# Reading a nanobody interface with neural cell adhesion molecule L1

The starting design is a 121-residue nanobody that lies against a fibronectin type-III domain of human neural cell adhesion molecule L1, reaching it mainly through CDR3, the third binding loop.

Target sequence: AIPELEGIEILNSSAVLVKWRPVDLAQVKGHLRGYNVTYWREGSQRKHSKRHIHKDHVVVPANTTSVILSGLRPYSSYHLEVQAFNGRGSGPASEFTFSTPEG

Starting nanobody sequence: QVQLVETGGGSVQAGDSLTLSCAASERISSLERVGWYRQVPGKEREPVAALEIASGDTNYADSVEGRFTISRDNAKNTMYLRMSSLKPEDTAVYYCAALKRETPYYSRFYWGQGTQVTVSS

The two are predicted to dock like this:
């Protein structure tokens, strides 16, 4: 089950509120444990990118379907993934980009 | 919701050419970016080619530069990946992707189901 995004709200140049619809529990195999929110700045890896992109993660419990991402760089583009997880691992992710305004 | 359907995958020999197609449920001209990704089992999905719709700019992974070409046909709502000089290392599941602007503040990725490309030596 893929968590469907309800929206991304720009709080300021360094923070956004991400909201998603809870996954359909009938489609979750096992016990839903929570959601994993992964994000990283687009173009943040070095030019000769033989190494993986550094990604930031936030984990929230199953009864939570929103999160504030803070400490973001102003005037920057970010990749965002939201996925549910259970005891066996993570489900498929919904994927987005967003941009922060200037400071 | 954007639906994307890939066709054209298959098995070929090293040095052959193959063209993948991706039909979109919306006008490609209304999208922000279209592209192709590929995934080998056990590895992360990696970008192969991308086309920025507004600018027409293309971007290719180093490993395919000069061999692969992304293009589109707006009338058919279809994008293409023309792959030439194929190598066994190009063996992967190829995914069509579209980035659609949802609000002034964010865009969403939409993905096809994938099509297998197998290149034998």
């Amino acid at each position: 089950a893929i968590p469907e995004l309800e929206g991304i709200e720009i709080l300021n140049s360094s923070a956004v509120l991400v909201k998603w619809r809870p996954v359909d529990l009938a489609q979750v195999k096992g016990h839903l444990r929570g959601y994993n929110v992964t994000y990283w700045r687009e173009g943040s890896q070095r030019k000769h990118s033989k190494r993986h992109i550094h990604k930031d993660h936030v984990v929230v419990p199953a009864n939570t379907t929103s999160v504030i991402l803070s400490g973001l760089r102003p005037y920057s583009s970010y990749h965002l993934e939201v996925q549910a997880f259970n005891g066996r691992g993570s489900g498929p992710a919904s994927e987005f980009t967003f941009s922060t305004p200037e400071g | 919701q954007v639906q994307l359907v890939e066709t054209g995958g298959g098995s070929v020999q090293a040095g052959d050419s193959l063209t993948l197609s991706c039909a979109a449920s919306e006008r490609i001209s209304s999208l922000e970016r279209v592209g192709w990704y590929r995934q080998v089992p056990g590895k992360e999905r990696e970008p192969v080619a991308a086309l920025e719709i507004a600018s027409g700019d293309t971007n290719y992974a180093d490993s395919v530069e000069g061999r692969f070409t992304i293009s589109r046909d707006n009338a058919k709502n279809t994008m293409y990946l023309r792959m030439s000089s194929l190598k066994p290392e190009d063996t992967a599941v190829y995914y069509c992707a579209a980035l659609k602007r949802e609000t002034p503040y964010y865009s969403r990725f939409y993905w096809g189901q994938g099509t297998q490309v197998t290149v034998s030596s």

Residues are numbered sequentially along each chain, not by an antibody scheme. Binder residues Tyr105 to Phe109 meet two stretches of the target, Glu4 to Ile10 and Glu95 to Phe98, and form backbone hydrogen bonds with the second. Binder Leu99 touches target Thr97. From the binder's framework, Glu44 forms a salt bridge with target Lys55 and Arg45 with target Glu95, which binder Trp111 also touches.

All the structures and effects described here come from computer models, and none has been checked by experiment. Each trial is compared with the baseline, the best design so far.

## 1. Tyr106 to Phe

Binder Tyr106 rests against target Leu5, Gly7, Ile8, Phe96 and Phe98. What happens when Phe replaces it, keeping the ring without the hydroxyl?

Prediction: Computed binding goes down sharply, and the nanobody can no longer be placed reliably on the target. The hydroxyl appears to matter, although the modelled contacts show no hydrogen bond that would explain why.

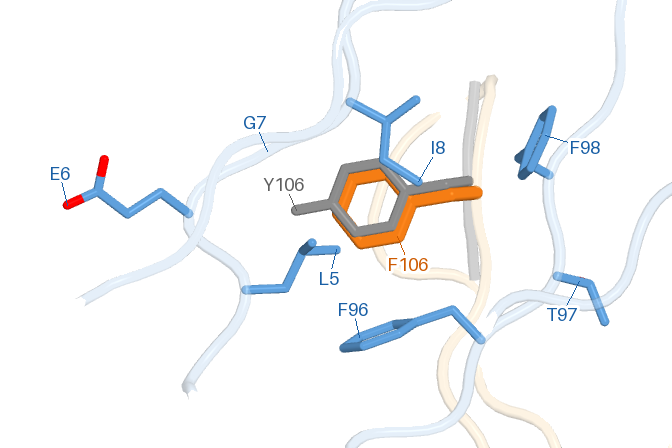
Binder Tyr106 to Phe, with the old side chain in gray, the new one in orange and target residues, including Leu5, Ile8, Phe96 and Phe98, in blue. Throughout, dashed lines are the polar contacts of just the one model drawn; the description keeps to bonds found in a majority of the models.

## 2. Tyr106 to Met

The target patch under binder Tyr106 is largely nonpolar. How does Met, a flexible hydrophobic residue, fare there?

Prediction: This variant is predicted to bind far worse, with no dependable bound arrangement. A thin, mobile chain probably cannot reproduce the way tyrosine's flat ring and polar tip fit the site.

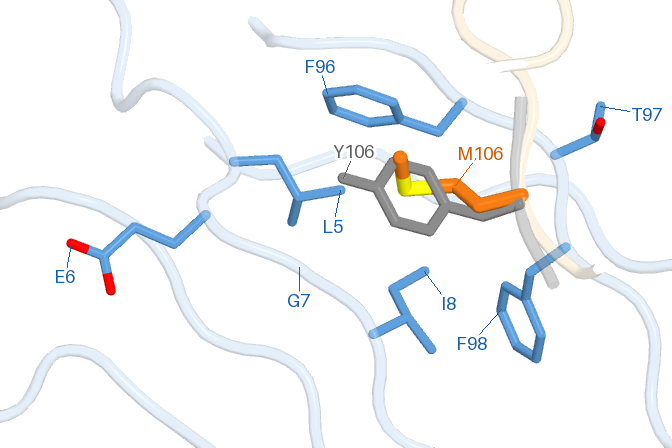
Binder Tyr106 to Met, beside target Leu5, Ile8, Phe96 and Phe98.

## 3. Tyr105 to Arg, Tyr106 to Gly, Ser107 to Asn

In the binder, Tyr105 touches target Ile10, Tyr106 covers the nonpolar patch, and Ser107 pairs its backbone with that of target Thr97. What if they become Arg, Gly and Asn, respectively?

Prediction: The combination is predicted to impair binding severely, leaving its contacts uncertain. Losing the whole side chain at position 106 is a likely cause, but the three effects cannot be separated.

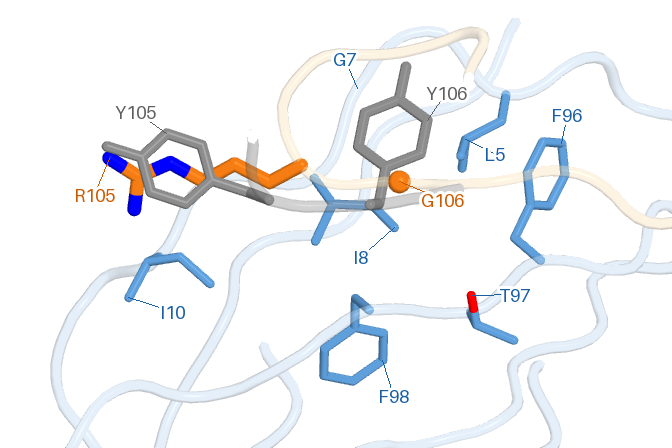
Binder Tyr106 to Gly and Tyr105 to Arg, near target Ile8, Ile10, Phe96 and Phe98.

## 4. Tyr105 to Asn, Tyr106 to Glu, Phe109 to Trp

Binder Tyr105 and Tyr106 lie over target Ile10 and the nonpolar patch, while binder Phe109 meets target His79, Glu95, Phe96 and Thr97. What follows when the tyrosines become Asn and Glu, and Phe109 becomes Trp?

Prediction: The result is expected to be a much weaker binder, and its position on the target is unresolved. Burying a carboxylate among nonpolar groups is costly, so Glu106 is a plausible culprit. The other replacements cannot be judged individually here.

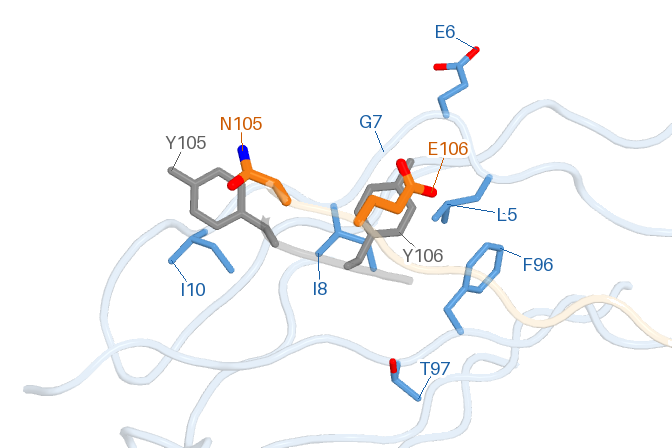
Binder Tyr106 to Glu and Tyr105 to Asn, overlaid on the baseline's pose near target Leu5, Ile8, Ile10 and Phe96.

## 5. Leu99 to His, Tyr106 to Val, Phe109 to Leu

Binder Leu99 touches target Thr97, and binder Tyr106 and Phe109 both contact target Phe96. What comes of putting His at 99 while exchanging the two rings for Val and Leu?

Prediction: Computed binding falls steeply, and no trustworthy complex emerges. Val and Leu are hydrophobic but may cover too little surface. The share due to His99 is unknown.

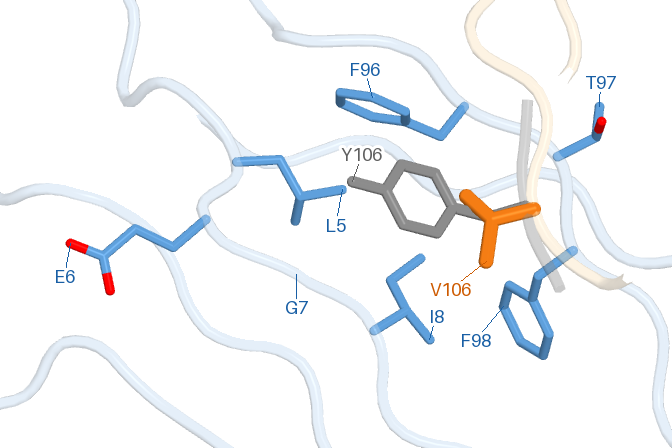
Binder Tyr106 to Val, with target Leu5, Ile8, Phe96 and Phe98.

## 6. Phe109 to Val

Binder Phe109 lies against target His79 and Glu95 to Thr97, and its backbone bonds to that of Glu95. What does Val do here as the only replacement?

Prediction: It is predicted to impair binding greatly, with no well-defined docking. A short, branched side chain probably cannot reach across the target strand as the ring does.

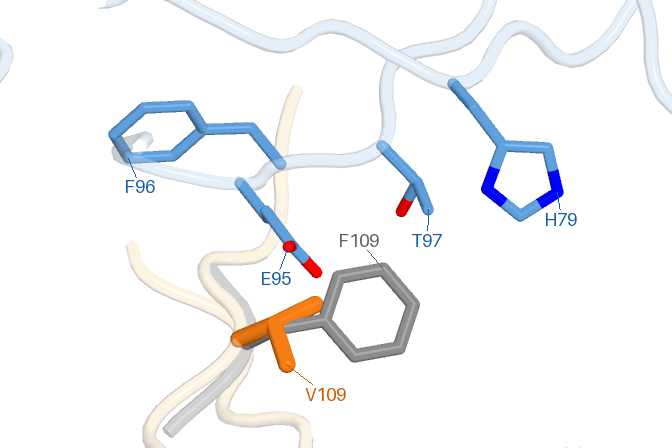
Binder Phe109 to Val, beside target His79, Glu95, Phe96 and Thr97.

## 7. Arg108 to Asp

Binder Arg108 forms a salt bridge with target Glu4 and leans on target Phe96. How does the interface respond to Asp?

Prediction: The nanobody is predicted to bind much worse, and the model cannot settle on a placement. Asp likely turns attraction to Glu4 into repulsion, and it offers less chain to lay against Phe96.

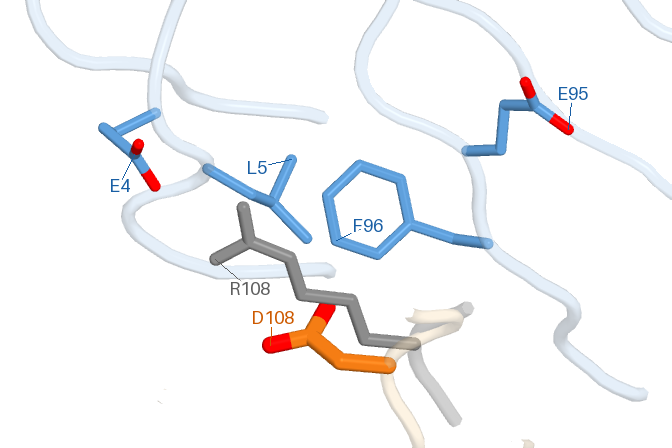
Binder Arg108 to Asp, overlaid on the baseline's pose with target Glu4, Leu5, Glu95 and Phe96.

## 8. Arg108 to Lys

Binder Arg108, in contact with target Glu4 and Phe96, ends in a broad guanidinium group. What if Lys, with its compact amine, takes over?

Prediction: This replacement is predicted to improve binding, and it joins the baseline. Lys108 keeps both the salt bridge and the contact with Phe96, supporting the idea that a positive charge on a long chain suits this spot. The unchanged contacts do not explain its advantage over Arg.

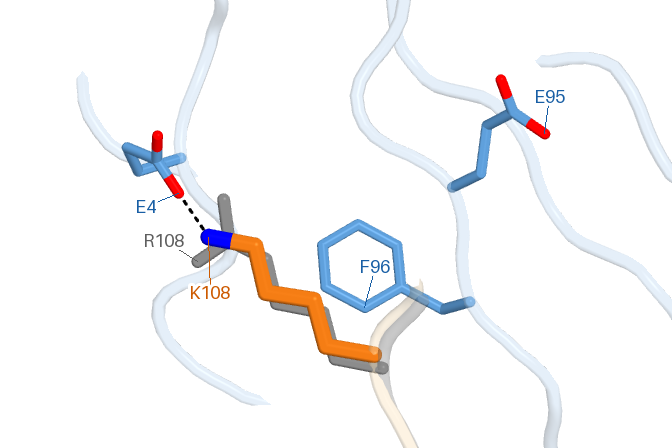
Binder Arg108 to Lys, with target Glu4, Glu95 and Phe96.

## 9. Arg33 to Lys, Lys108 to Arg, Phe109 to Trp

In this baseline, binder Arg33 in CDR1 forms a salt bridge with target Glu42. Binder Lys108 pairs with target Glu4, and binder Phe109 covers target His79 and Glu95 to Thr97. What happens with Lys at 33, Arg at 108 and Trp at 109?

Prediction: Computed binding goes down, so the baseline stands. Lys33 has no lasting target contact, while Arg108 still reaches Glu4 and Phe96. Trp109 keeps the contacts with Glu95 and Phe96 and hydrogen-bonds to Thr97, but loses His79. The missing bridge to Glu42 and the return to Arg108 could account for the decline, leaving the effect of Trp109 open.

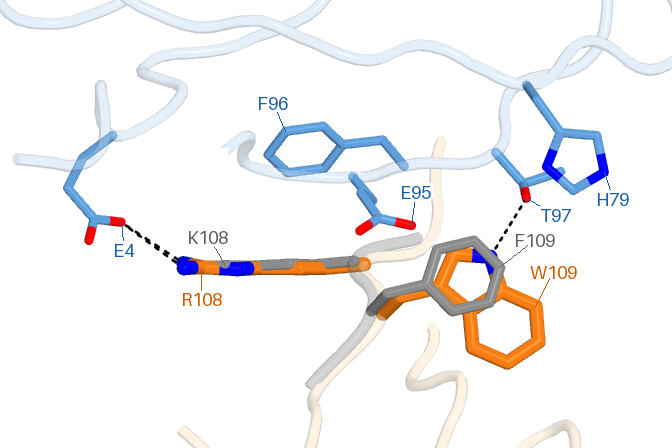
Binder Phe109 to Trp and Lys108 to Arg, among target Glu4, His79, Glu95, Phe96 and Thr97.

## 10. Phe109 to Tyr

The ring of binder Phe109 sits by target His79 and Glu95 to Thr97. What is the effect of Tyr, which adds a hydroxyl to its tip?

Prediction: The variant is expected to be a far weaker binder, and its bound geometry is uncertain. Bulk alone seems an unlikely reason, since the larger Trp docks in the previous trial. The hydroxyl may instead point where it has no room or no polar partner.

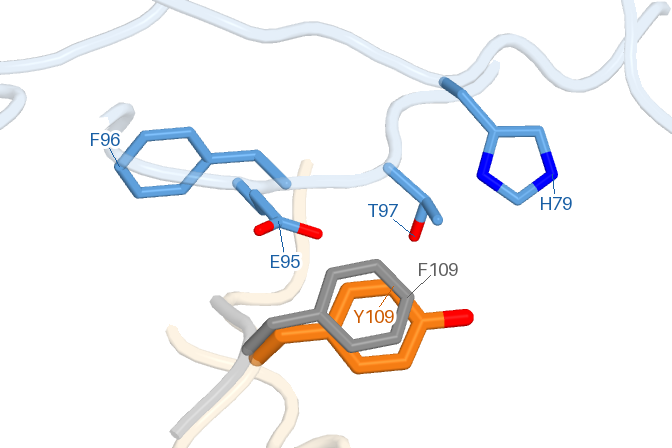
Binder Phe109 to Tyr, beside target His79, Glu95, Phe96 and Thr97.

## 11. Asn59 to Asp

Binder Asn59, in CDR2, makes no consistent contact with the target. What does the similarly shaped but negative Asp do?

Prediction: Computed binding is essentially unchanged, and the replacement is not kept. Asp59 touches target Lys47, though without a salt bridge. An added contact need not bring a gain, perhaps because water serves these charged groups just as well.

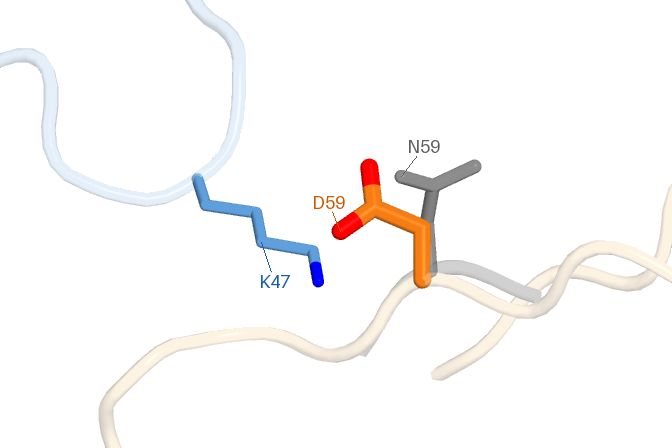
Binder Asn59 to Asp, with target Lys47.

## 12. Asn59 to Gly, Leu99 to Phe, Tyr106 to Trp

In the binder, Asn59 has no regular target partner, Leu99 touches target Thr97, and Tyr106 occupies the nonpolar patch. How do Gly, Phe and Trp fare in their places?

Prediction: Together they are predicted to impair binding heavily, and no reliable interface remains. Trp106 may have an unsuitable shape for the patch, though crowding by Phe99 or flexibility from Gly59 could contribute.

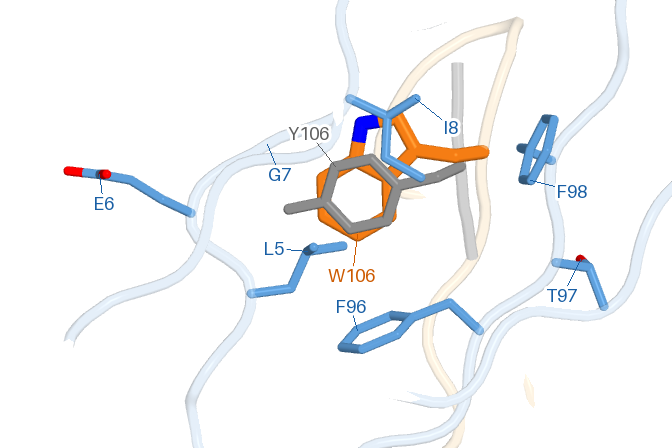
Binder Tyr106 to Trp, near target Leu5, Ile8, Phe96 and Phe98.

## 13. Tyr105 to Val

Binder Tyr105 rests on target Ile10. What happens when the smaller, branched Val replaces it?

Prediction: The design is predicted to bind better, and Val105 is carried forward. It now touches target Ile8 as well as Ile10. A compact aliphatic group may nest more neatly against these isoleucines, and valine's preference for an extended backbone could also help.

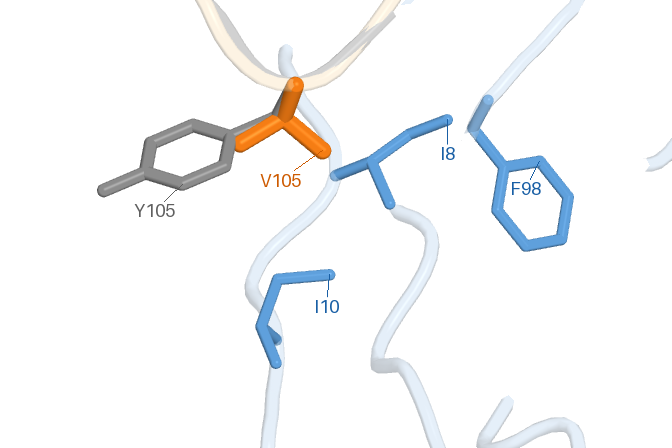
Binder Tyr105 to Val, with target Ile8, Ile10 and Phe98.

## 14. Glu102 to Val, Ser107 to Ala, Phe109 to Trp

Binder Glu102 has no stable target contact, binder Ser107 bonds through its backbone to target Thr97, and binder Phe109 meets target His79 and Glu95 to Thr97. What if they become Val, Ala and Trp?

Prediction: Computed binding goes up, and all three replacements enter the baseline. Val102 also lacks a steady partner, and Ala107 preserves the backbone bond. Trp109 gives up His79 but lies against Glu95 and Phe96, retains the backbone bond to Glu95 and hydrogen-bonds to Thr97. Nearby, binder Val105 gains a backbone hydrogen bond with target Ser99. Longer pairing along the target strand may explain the gain, but no single replacement can take the credit.

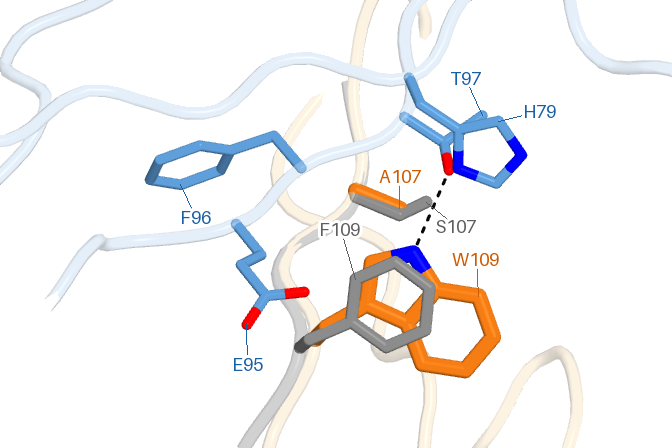
Binder Phe109 to Trp and Ser107 to Ala, beside target His79, Glu95, Phe96 and Thr97.

## 15. Tyr106 to Arg

With its neighbours changed, binder Tyr106 still contacts target Leu5, Gly7, Ile8, Phe96 and Phe98. How does Arg, long and with a flat charged end, behave in this setting?

Prediction: It is predicted to bind far worse than the baseline, without a credible docked position. The patch probably offers too little to repay stripping water from a charged group.

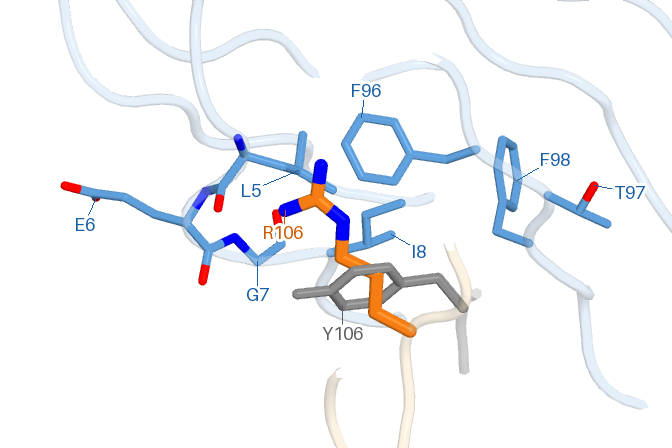
Binder Tyr106 to Arg, overlaid on the baseline's pose with target Leu5, Ile8, Phe96 and Phe98.

## 16. Tyr106 to Gln

Binder Tyr106 presents a ring and an uncharged polar tip to that same patch. What does Gln, with its neutral amide, do instead?

Prediction: Computed binding drops a long way, and the contacts cannot be assigned with confidence, so Tyr106 stays. A polar group without the ring appears to be insufficient, just as the ring without its hydroxyl is.

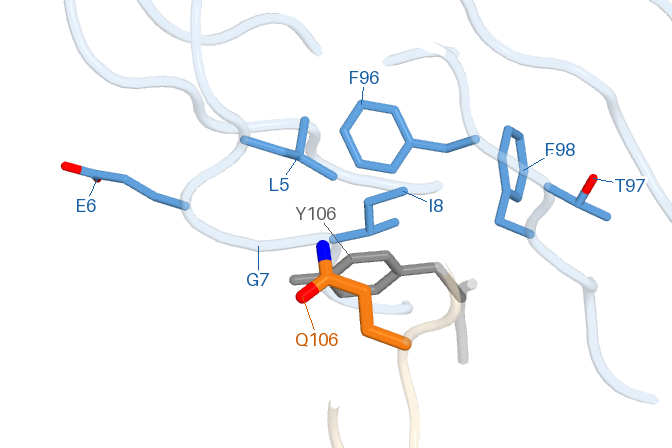
Binder Tyr106 to Gln, overlaid on the baseline's pose near target Leu5, Ile8, Phe96 and Phe98.

## The resulting design

The best design overall comes from trial 14 and is expected to be a far stronger binder than the start. It carries Glu102 to Val, Tyr105 to Val, Ser107 to Ala, Arg108 to Lys and Phe109 to Trp, all in CDR3, and its interface is modelled with confidence.

Final nanobody sequence: QVQLVETGGGSVQAGDSLTLSCAASERISSLERVGWYRQVPGKEREPVAALEIASGDTNYADSVEGRFTISRDNAKNTMYLRMSSLKPEDTAVYYCAALKRVTPVYAKWYWGQGTQVTVSS

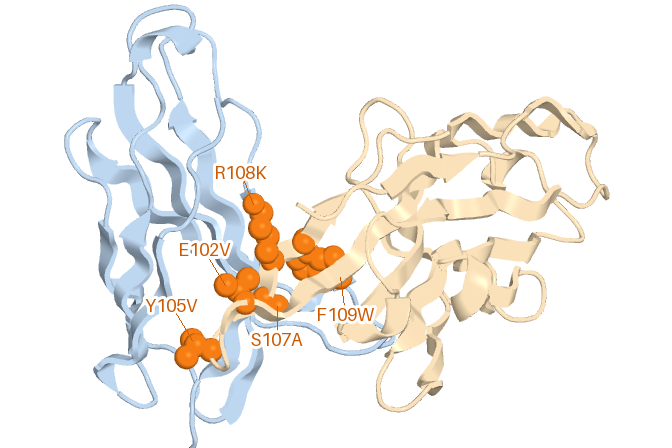
The whole final complex, with the target in pale blue, the binder in pale orange and side chains that differ from the start as orange spheres.

## What does this target want from a binder?

The predictions favor a CDR3 that runs alongside the target's strand, with the backbones of binder positions 105, 107 and 109 bonded to target Ser99, Thr97 and Glu95. They most clearly favor Tyr at binder position 106, over the patch around target Ile8 and Phe96. Every variant lacking it is predicted to bind far worse, even with Phe in its place.

Around that tyrosine, they favor a compact hydrophobic residue at 105 against the target's isoleucines, and a long positive side chain at 108 facing target Glu4, with Lys ahead of Arg. Small Ser or Ala fits at 107, and Phe or Trp at 109, although Ala and Trp appear in an improvement only together and alongside Val102. Salt bridges from binder Arg33, Glu44 and Arg45 to target Glu42, Lys55 and Glu95 round out the modelled interface, but their individual worth is untested.

The predictions argue against replacing binder Tyr106, placing a negative charge at 108, and either shrinking the side chain at 109 to Val or adding a hydroxyl to its ring.